The binder covers a mixed patch of the target, where helices, strands and connecting loops bring nonpolar side chains together with a few polar and acidic ones. The target is a 4'-phosphopantetheinyl transferase family protein from an unclassified *Pedobacter*, and the sequence shown may be one domain of it. The binder is a nanobody, numbered sequentially along the chain shown. All structures and outcomes here were computed, not measured, and only experiments could confirm them.

Target sequence: MIGNDIVDLRKAEKESNWRRPGYLEKLFTPEEQAMIQSAALPDQMVWLLWSMKESAYKIMSRRRNLRSFAPRKLVCRHLNLTEQSAAGQVTYEQDQYYTSSIVNPGYVYTIACEHKDDLAKVHSIISPPHSNYAYSLSGSVSHHGRYLALADLSL

Starting nanobody sequence: QVQLQESGGGLVQAGGSLRLSCAASGRTSSIFVMGWFRQAPGKEREFVAAISWDGRTTKYVDSVKGRFTISRDNSKNTVYLEMNSLKPEDTAVYYCGASTNWFLVGGKPEGYSYWGQGTQVTVSS

A model of the two together, with the target as the first chain:
Amino acid sequence: MIGNDIVDLRKAEKESNWRRPGYLEKLFTPEEQAMIQSAALPDQMVWLLWSMKESAYKIMSRRRNLRSFAPRKLVCRHLNLTEQSAAGQVTYEQDQYYTSSIVNPGYVYTIACEHKDDLAKVHSIISPPHSNYAYSLSGSVSHHGRYLALADLSL
Amino acid sequence: QVQLQESGGGLVQAGGSLRLSCAASGRTSSIFVMGWFRQAPGKEREFVAAISWDGRTTKYVDSVKGRFTISRDNSKNTVYLEMNSLKPEDTAVYYCGASTNWFLVGGKPEGYSYWGQGTQVTVSS
Repeated sequence: MIGNDIVDLRKAEKESNWRRPGYLEKLFTPEEQAMIQSAALPDQMVWLLWSMKESAYKIMSRRRNLRSFAPRKLVCRHLNLTEQSAAGQVTYEQDQYYTSSIVNPGYVYTIACEHKDDLAKVHSIISPPHSNYAYSLSGSVSHHGRYLALADLSL
Repeated sequence: QVQLQESGGGLVQAGGSLRLSCAASGRTSSIFVMGWFRQAPGKEREFVAAISWDGRTTKYVDSVKGRFTISRDNSKNTVYLEMNSLKPEDTAVYYCGASTNWFLVGGKPEGYSYWGQGTQVTVSS
């Protein structure tokens, strides 16, 4: 099972003031807050961590038939950062999710899988809104602002 | 695949002002940060100021804070450094740099993949 999340950074700026006092404490662990505070580009880091939580939550909510989102309980761990990407893990109770992210000046895009080996098998298409697409029952769809993201797991 | 061109350097007396420009061309859509560095003879390249490509984050070295302003023209691929209250110790070759690395701390030259040729700023006493 896979999840994805795309964040249009320009639209996220208009929708959210994450610098407001209390915002980070409500949604992020102290370690995650420290990563945001020390980042060269804090906006990219905030939305990277958020997209990791959201992509993992899509898997978790389907598995558990759960509608409760608790971002502080979806703990981002083991980030490995590269020039235009990130890899990491999200832990929720006894469950582990593996993430891979694209970090672009205009957007952050994250996929999550239950199994690490499945990350390399995910095929993603990022396109403008209103693009035609085929829906897959095993896939994941995310839309935000200027972007539509489709992810599917190859066999 | 990114090209940078500085302009606006010159000779100025202490207390004077200059405006540097850096025009970016090529694959500018991958740029996260633009920065200004300077290098005096016999010294290493020193961080001066940086701005994120969306213009939301700026950073300055302490010695220029309050005197220098980095800005970006959203309609052009150009970054500016407004230098006011210039001092003789500001004399250097000023380099524009561009980073395609999103997690790099903006004060280190190792994180900048592309550089301009530099423009000389000379501040006389």

In the starting model, the third binding loop (CDR3) did most of the work. Its Trp102 lay against target residues Gln44, Met45 and Leu48 on a helix, Leu81 and Val103 on strands, and Gln84. The Trp102 side chain also hydrogen-bonded to the backbone of target Thr82 and Ser85, while its own backbone paired with that of Glu83. Around it, binder Phe103 covered Leu81 and Thr82, and binder Phe32, in CDR1, covered Leu41, Val103, Asn104 and Pro105. In CDR2, binder Arg56 formed a salt bridge with target Glu13.

## Design 1: Asn101 to Arg and Gly106 to Thr

Both replacements fell in CDR3. Asn101 had rested against target Glu83, whereas Gly106 had made no steady contact. Predicted affinity decreased, and the starting nanobody remained the best design so far. The model gave no reliable placement for the new side chains. Arginine's positive charge should in principle suit Glu83, so charge alone does not explain the result.

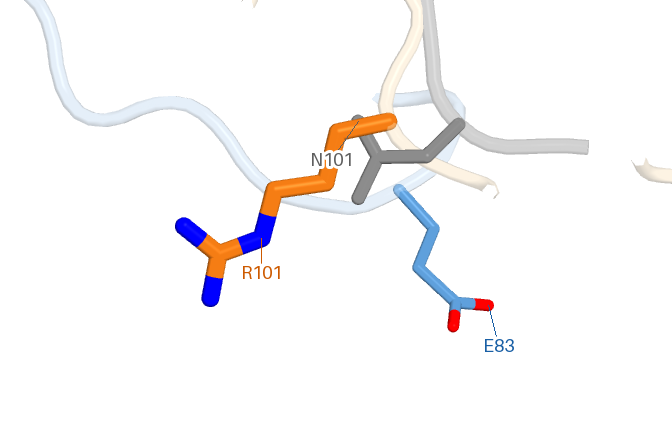
Close-up of the Asn101 to Arg replacement near target Glu83, with the old side chain in gray, the new one in orange and the target in blue. The close-ups each come from a single predicted structure, whose polar contacts are dashed; some don't hold up in repeat predictions, and the text doesn't count them.

## Design 2: Phe32 to Trp and Trp102 to Tyr

This pair exchanged two aromatic residues for other aromatics. Phe32 had covered Leu41 and the Val103 to Pro105 stretch of the target, and Trp102 was the central CDR3 contact described above. Predicted affinity decreased greatly, and neither change was kept. No dependable new contacts could be read from the model. Tyrosine is smaller than tryptophan, which may have left the central site less well filled, but the two effects cannot be separated.

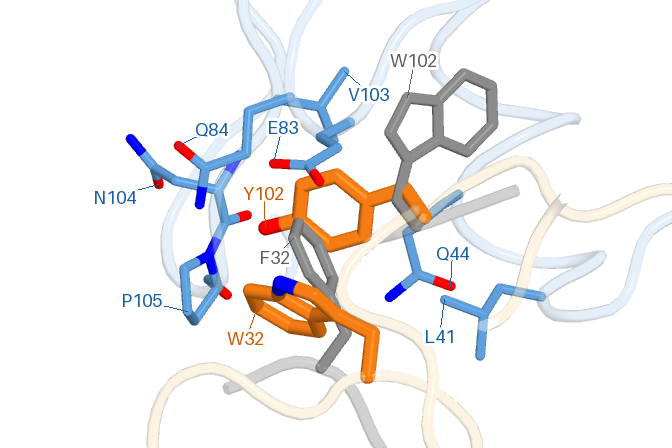
Close-up of Phe32 to Trp and Trp102 to Tyr, with target residues including Leu41, Gln44, Glu83 and Val103.

## Design 3: Thr100 to Leu and Leu104 to Ile

In CDR3, Thr100 had hydrogen-bonded to target Glu83, while Leu104 had only grazed Ala40. With both replaced, predicted affinity decreased, and the best design so far was unchanged. The new positions were too uncertain to interpret. One plausible reason is that leucine's nonpolar side chain could not replace threonine's hydrogen bond to the acidic Glu83.

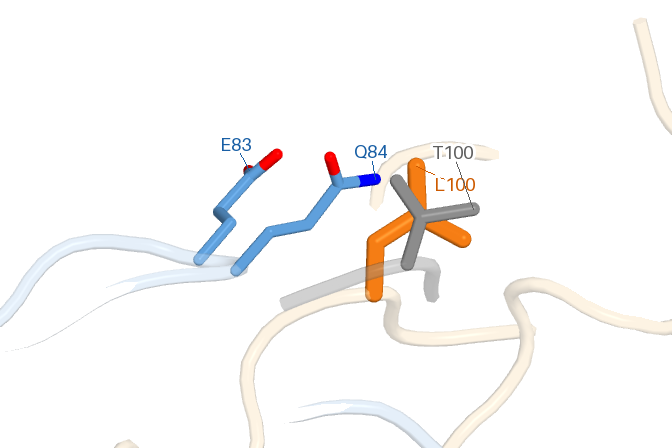
Close-up of Thr100 to Leu beside target Glu83 and Gln84.

## Design 4: Arg56 to Leu and Thr100 to Trp

Here the CDR2 replacement removed the arginine that held target Glu13 in a salt bridge, and the CDR3 replacement removed the threonine bonded to Glu83. A large decrease in predicted affinity followed, so both original residues stayed. Although the model offered no trustworthy new contacts, both changes put nonpolar side chains where polar ones had met acidic target residues, a likely disadvantage.

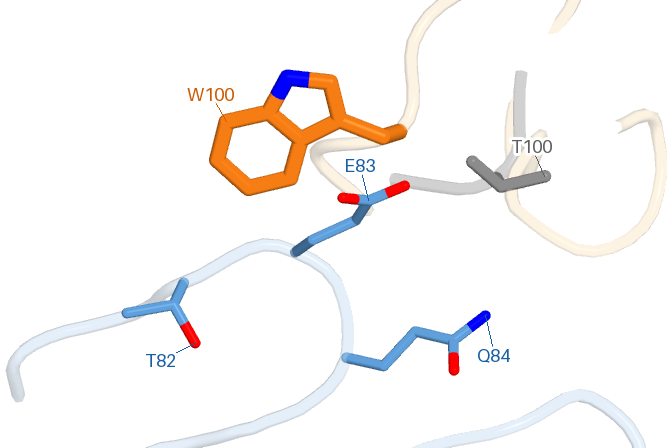
Close-up of Thr100 to Trp near target Thr82, Glu83 and Gln84.

## Design 5: Trp102 to Leu and Pro109 to Val

Trp102 still occupied the centre of the interface, and Pro109, farther along CDR3, had no steady contact with the target. Predicted affinity decreased greatly, and the starting nanobody was retained. The new arrangement was not resolved with confidence. Leucine is smaller than tryptophan and has no side-chain group for hydrogen bonding, so it probably could not replace the bonds to the backbone of Thr82 and Ser85.

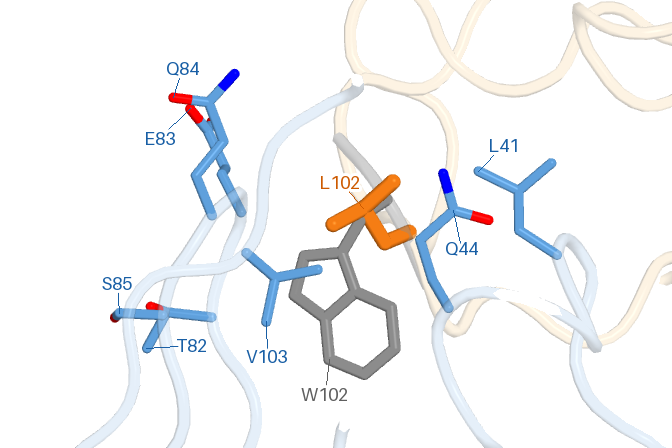
Close-up of Trp102 to Leu among target residues including Gln44, Thr82, Ser85 and Val103.

## Design 6: Phe32 to Met and Trp102 to His

The same two positions as in Design 2 were changed again, this time to a flexible nonpolar residue in CDR1 and a smaller, more polar ring in CDR3. The original contacts were those already described for Phe32 and Trp102. Once more, predicted affinity decreased greatly, and neither replacement was carried forward. The model did not define the new contacts. Histidine's smaller, more polar ring may have suited the nonpolar part of the site poorly, although methionine could also have contributed.

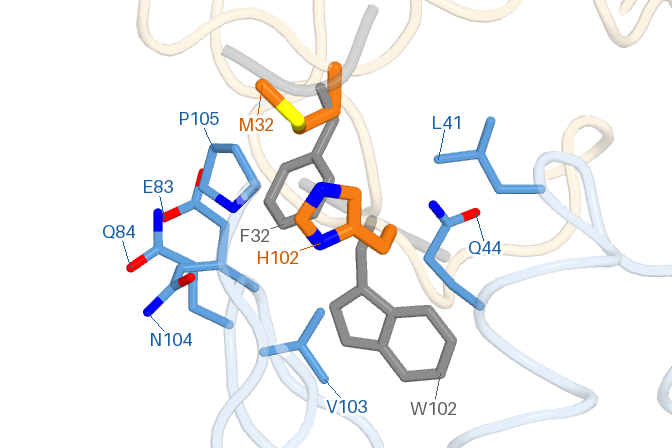
Close-up of Phe32 to Met and Trp102 to His, with target residues including Leu41, Gln44, Val103 and Pro105.

## Design 7: Ser30 to Asn and Phe32 to Tyr

Both replacements lay in CDR1. Ser30 had lightly touched target Gln84 and Pro105, and Phe32 had its broader contact with Leu41, Val103, Asn104 and Pro105. Predicted affinity increased greatly, and both replacements were carried forward in the new best design so far.

The binder shifted on the target. Tyr32 now contacted only Leu41, and Asn30 had no steady contact. The Trp102 backbone gained hydrogen bonds with the backbone of Ala40 and Leu41, and its side chain also covered Leu41. Arg56 lost Glu13 and now lay near target Arg19, a like charge, while Asn101 lost Glu83. The gain may therefore reflect the new seating of Trp102 more than direct contacts from the replaced residues, whose separate effects remain unknown.

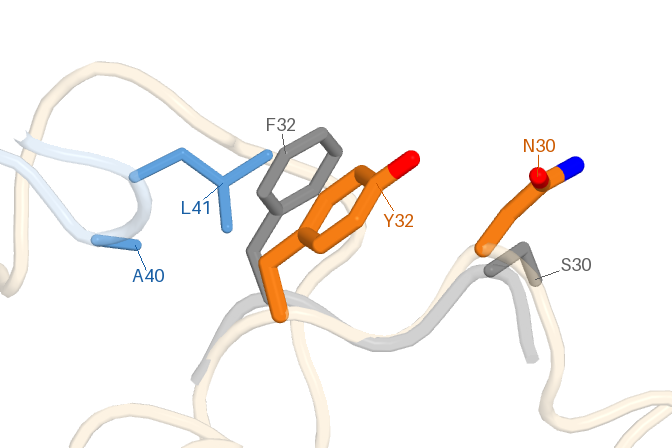
Close-up of Ser30 to Asn and Phe32 to Tyr near target Ala40 and Leu41, with the old binder laid onto the new pose.

## Design 8: Arg56 to Lys and Trp102 to Leu

Arg56 now sat near the like-charged Arg19. Trp102 lay against Leu41, Gln44, Met45, Leu81, Glu83 and Val103, and its side chain hydrogen-bonded to the backbone of Thr82 and Glu83. Changing both residues brought a large decrease in predicted affinity, and Design 7 remained the best so far. New contacts could not be assigned reliably. Lysine preserved the positive charge at position 56, so the loss of tryptophan's size and hydrogen bonding seems the likelier cause.

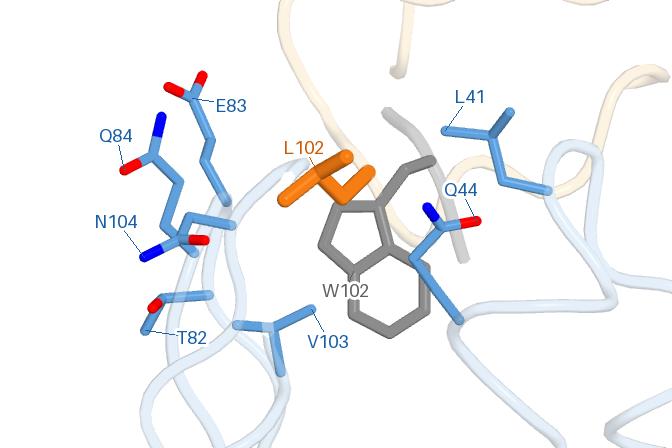
Close-up of Trp102 to Leu, with target residues including Leu41, Gln44, Glu83 and Val103.

## Design 9: Asn101 to Ser and Val105 to Ile

In CDR3, Asn101 now made only slight contact with Ala40. Val105 covered Ala40, and its backbone hydrogen-bonded with that of target Ser38. Predicted affinity decreased, so neither replacement was kept. Yet Ser101 and Ile105 retained the same listed contacts as the residues they replaced. The contacts do not explain this result.

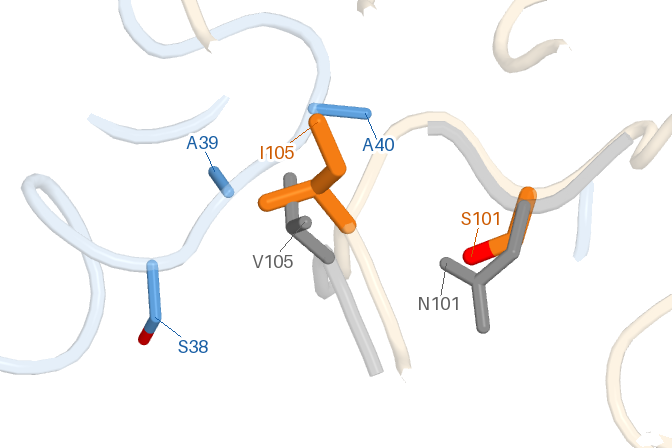
Close-up of Asn101 to Ser and Val105 to Ile near target Ser38, Ala39 and Ala40.

## Design 10: Phe103 to Tyr and Leu104 to Gly

Phe103 covered Leu81 and Thr82 on the target, while neighbouring Leu104 lightly touched Ser38, Ala39 and Ala40. Replacing both greatly decreased predicted affinity, leaving the best design so far as it was. The model gave no firm view of the altered loop. Tyrosine added a polar hydroxyl to a ring that had rested partly on nonpolar Leu81, which may have been unfavourable, but the loss of the leucine side chain could have mattered too.

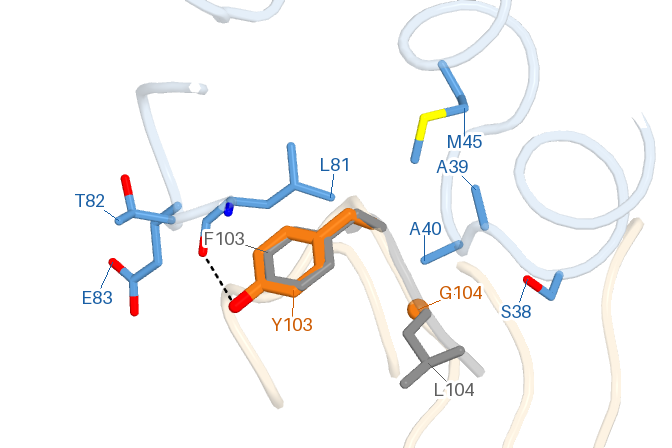
Close-up of Phe103 to Tyr and Leu104 to Gly, with target residues including Ala40, Leu81 and Thr82.

## Design 11: Val33 to Arg and Phe103 to Tyr

Tyrosine was tried again at position 103, where phenylalanine covered Leu81 and Thr82. Its partner this time was a CDR1 replacement at Val33, which had brushed Ala40. There was another large decrease in predicted affinity, and both original residues were retained. No new contact was placed with confidence. A large, charged arginine probably suited the neighbourhood of small, nonpolar Ala40 poorly, though the tyrosine may also have contributed.

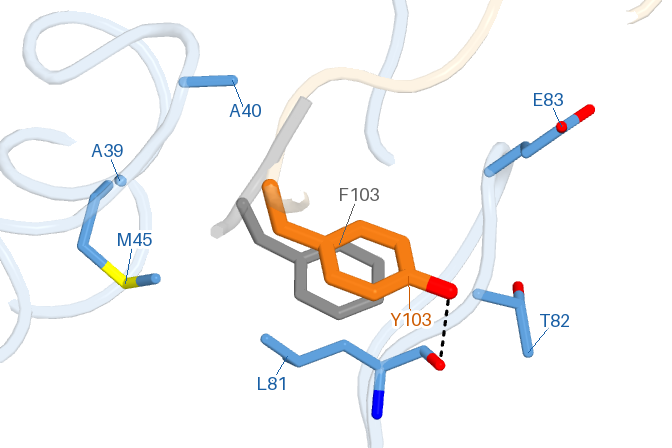
Close-up of Phe103 to Tyr near target residues including Ala40, Leu81, Thr82 and Glu83.

## Design 12: Thr100 to Lys and Phe103 to Trp

Thr100 still hydrogen-bonded to target Glu83, and Phe103 still covered Leu81 and Thr82. With these two CDR3 residues replaced, predicted affinity increased greatly. Both changes were carried forward, along with Asn30 and Tyr32.

Lys100 now lay against Glu83 in place of the threonine hydrogen bond, and Trp103 kept contact with Leu81 and Thr82. Lysine's positive charge beside an acidic residue, together with tryptophan's larger aromatic surface, plausibly favoured the design. The pair does not show how much each contributed.

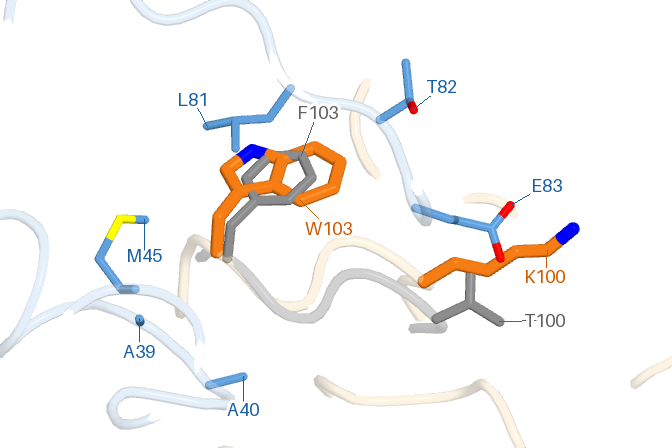
Close-up of Thr100 to Lys and Phe103 to Trp, with target residues including Leu81, Thr82 and Glu83.

## Design 13: Thr57 to Gly and Val105 to Leu

In CDR2, Thr57 had lightly touched Gln37 and Ala39. Val105, in CDR3, had covered Ala40 and paired through its backbone with Ser38. Predicted affinity decreased greatly, and Design 12 remained the best so far. Leu105 kept the backbone bond but lost its contact with Ala40, as did binder Ser52, while Gly57 touched nothing steadily. Reduced contact around Ala40 may explain part of the decrease.

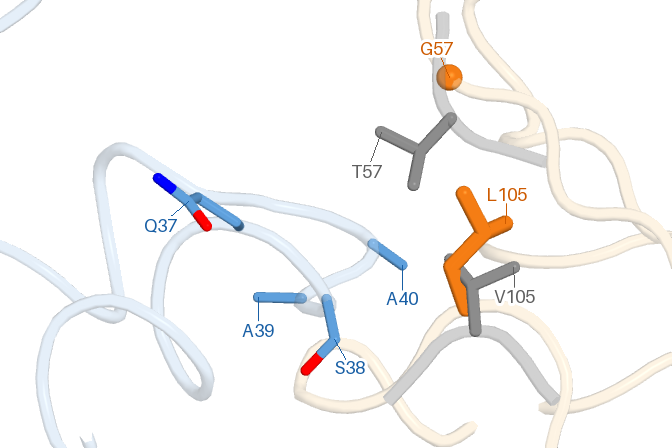
Close-up of Thr57 to Gly and Val105 to Leu near target Gln37, Ser38, Ala39 and Ala40.

## Design 14: Thr57 to Gly and Trp103 to Tyr

Glycine was paired here with a different CDR3 replacement. Thr57 had its light contacts with Gln37 and Ala39, and Trp103 covered Leu81 and Thr82. The result was again a large decrease in predicted affinity, and neither change was adopted. Tyr103 still met Leu81 and Thr82, and Trp102 even gained contact with Leu48. Tyrosine's smaller ring may have covered the surface less fully, but the loss of Thr57 could equally have contributed.

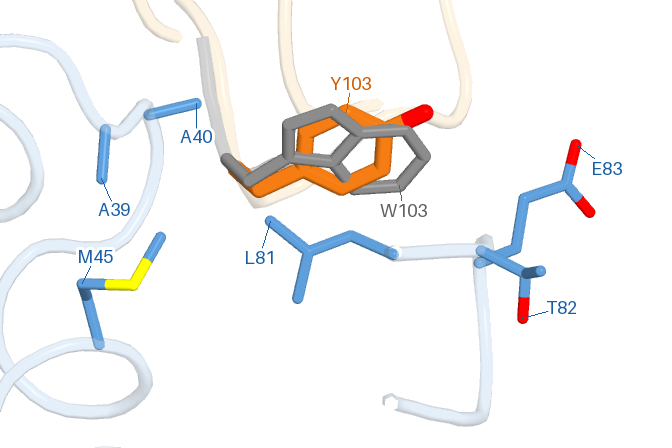
Close-up of Trp103 to Tyr, with target residues including Met45, Leu81 and Thr82.

## Design 15: Thr57 to Ser and Val105 to Pro

Serine kept a hydroxyl at position 57, beside Gln37 and Ala39, while proline replaced the valine that covered Ala40 and paired with the backbone of Ser38. Predicted affinity decreased greatly, and the best design so far was left unchanged. The new contacts were not modelled reliably. Proline's rigid backbone is poorly suited to such pairing, so the bond with Ser38 may have been disrupted.

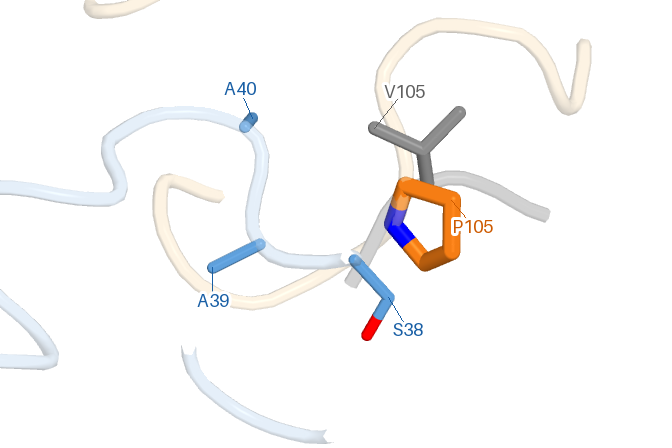
Close-up of Val105 to Pro near target Ser38, Ala39 and Ala40.

## Design 16: Trp53 to Ser and Trp102 to Leu

Trp53, in CDR2, had no steady target contact, unlike the extensively engaged Trp102. Replacing both greatly decreased predicted affinity, and both tryptophans were retained. The binder shifted. Leu102 kept backbone bonds with Leu41 and Glu83 but packed only against Gln84 and Val103. The Arg56 salt bridge with Glu13 returned, and Trp103 gained contact with Leu48 and a side-chain hydrogen bond to the backbone of Thr82. Even so, Val105 lost its bond with Ser38, and Ser52 lost Ala40. The smaller leucine probably could not hold the central site as tryptophan had.

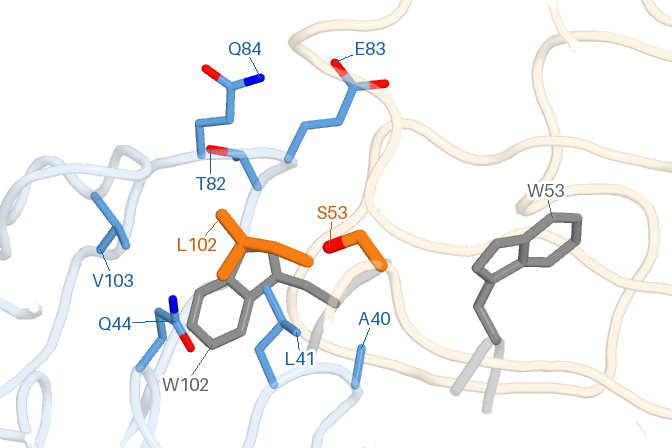
Close-up of Trp53 to Ser and Trp102 to Leu, with target residues including Leu41, Gln44, Glu83 and Val103.

## Design 17: Arg56 to Gly and Lys100 to Ile

Arg56 lay near the like-charged Arg19, and Lys100 rested against Glu83. Their joint replacement decreased predicted affinity, so neither was carried forward. Gly56 made no steady contact and Ile100 only skimmed Glu83, although Asn30 now reached that residue. Losing lysine's positive charge beside Glu83 may have outweighed any relief from removing the like charge near Arg19.

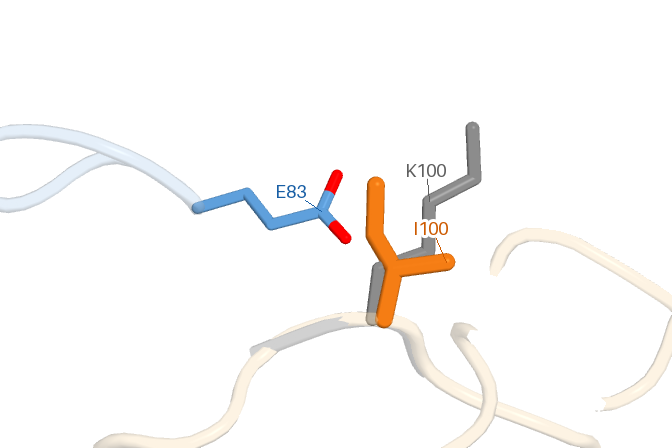
Close-up of Lys100 to Ile near target Glu83.

## The best design and what the target favours

Design 12 was the best overall, with a large predicted gain over the starting nanobody. It carried Ser30 to Asn, Phe32 to Tyr, Thr100 to Lys and Phe103 to Trp.

Final nanobody sequence: QVQLQESGGGLVQAGGSLRLSCAASGRTSNIYVMGWFRQAPGKEREFVAAISWDGRTTKYVDSVKGRFTISRDNSKNTVYLEMNSLKPEDTAVYYCGASKNWWLVGGKPEGYSYWGQGTQVTVSS

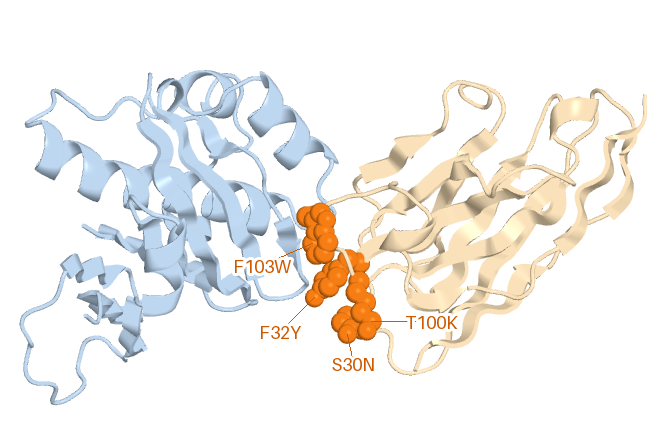
The whole final complex, with the target in pale blue, the binder in pale orange and the side chains that differ from the start as orange spheres.

The predictions most consistently favoured tryptophan at binder position 102, where a large aromatic side chain covered target Leu41, Gln44, Met45, Leu81 and Val103 and also hydrogen-bonded to the target backbone. Leucine, tyrosine and histidine all accompanied large decreases. Each came with another replacement, but the partners varied, which strengthens the case for keeping Trp102.

At position 103, a broad aromatic surface against Leu81 and Thr82 appeared favourable. Tryptophan was part of a successful pair, whereas tyrosine accompanied decreases in three combinations. At position 100, the predictions favoured lysine beside acidic Glu83 and gave no support to leucine, tryptophan or isoleucine, though no replacement there was tested alone.

Tyrosine at position 32 was favoured together with Asn30, but their contributions remain joined. Valine at position 105 is best kept, since it covered Ala40 and paired with Ser38; isoleucine, leucine and proline all accompanied decreases. Thr57 also merits caution, because its replacements always coincided with changes at other contact positions. Arg56 remains unresolved: it sat near a like charge in the final model, yet no design that replaced it improved. Overall, the predictions favour keeping the central tryptophan, matching charge at Glu83, and avoiding smaller or more polar substitutes where the aromatic residues cover the target.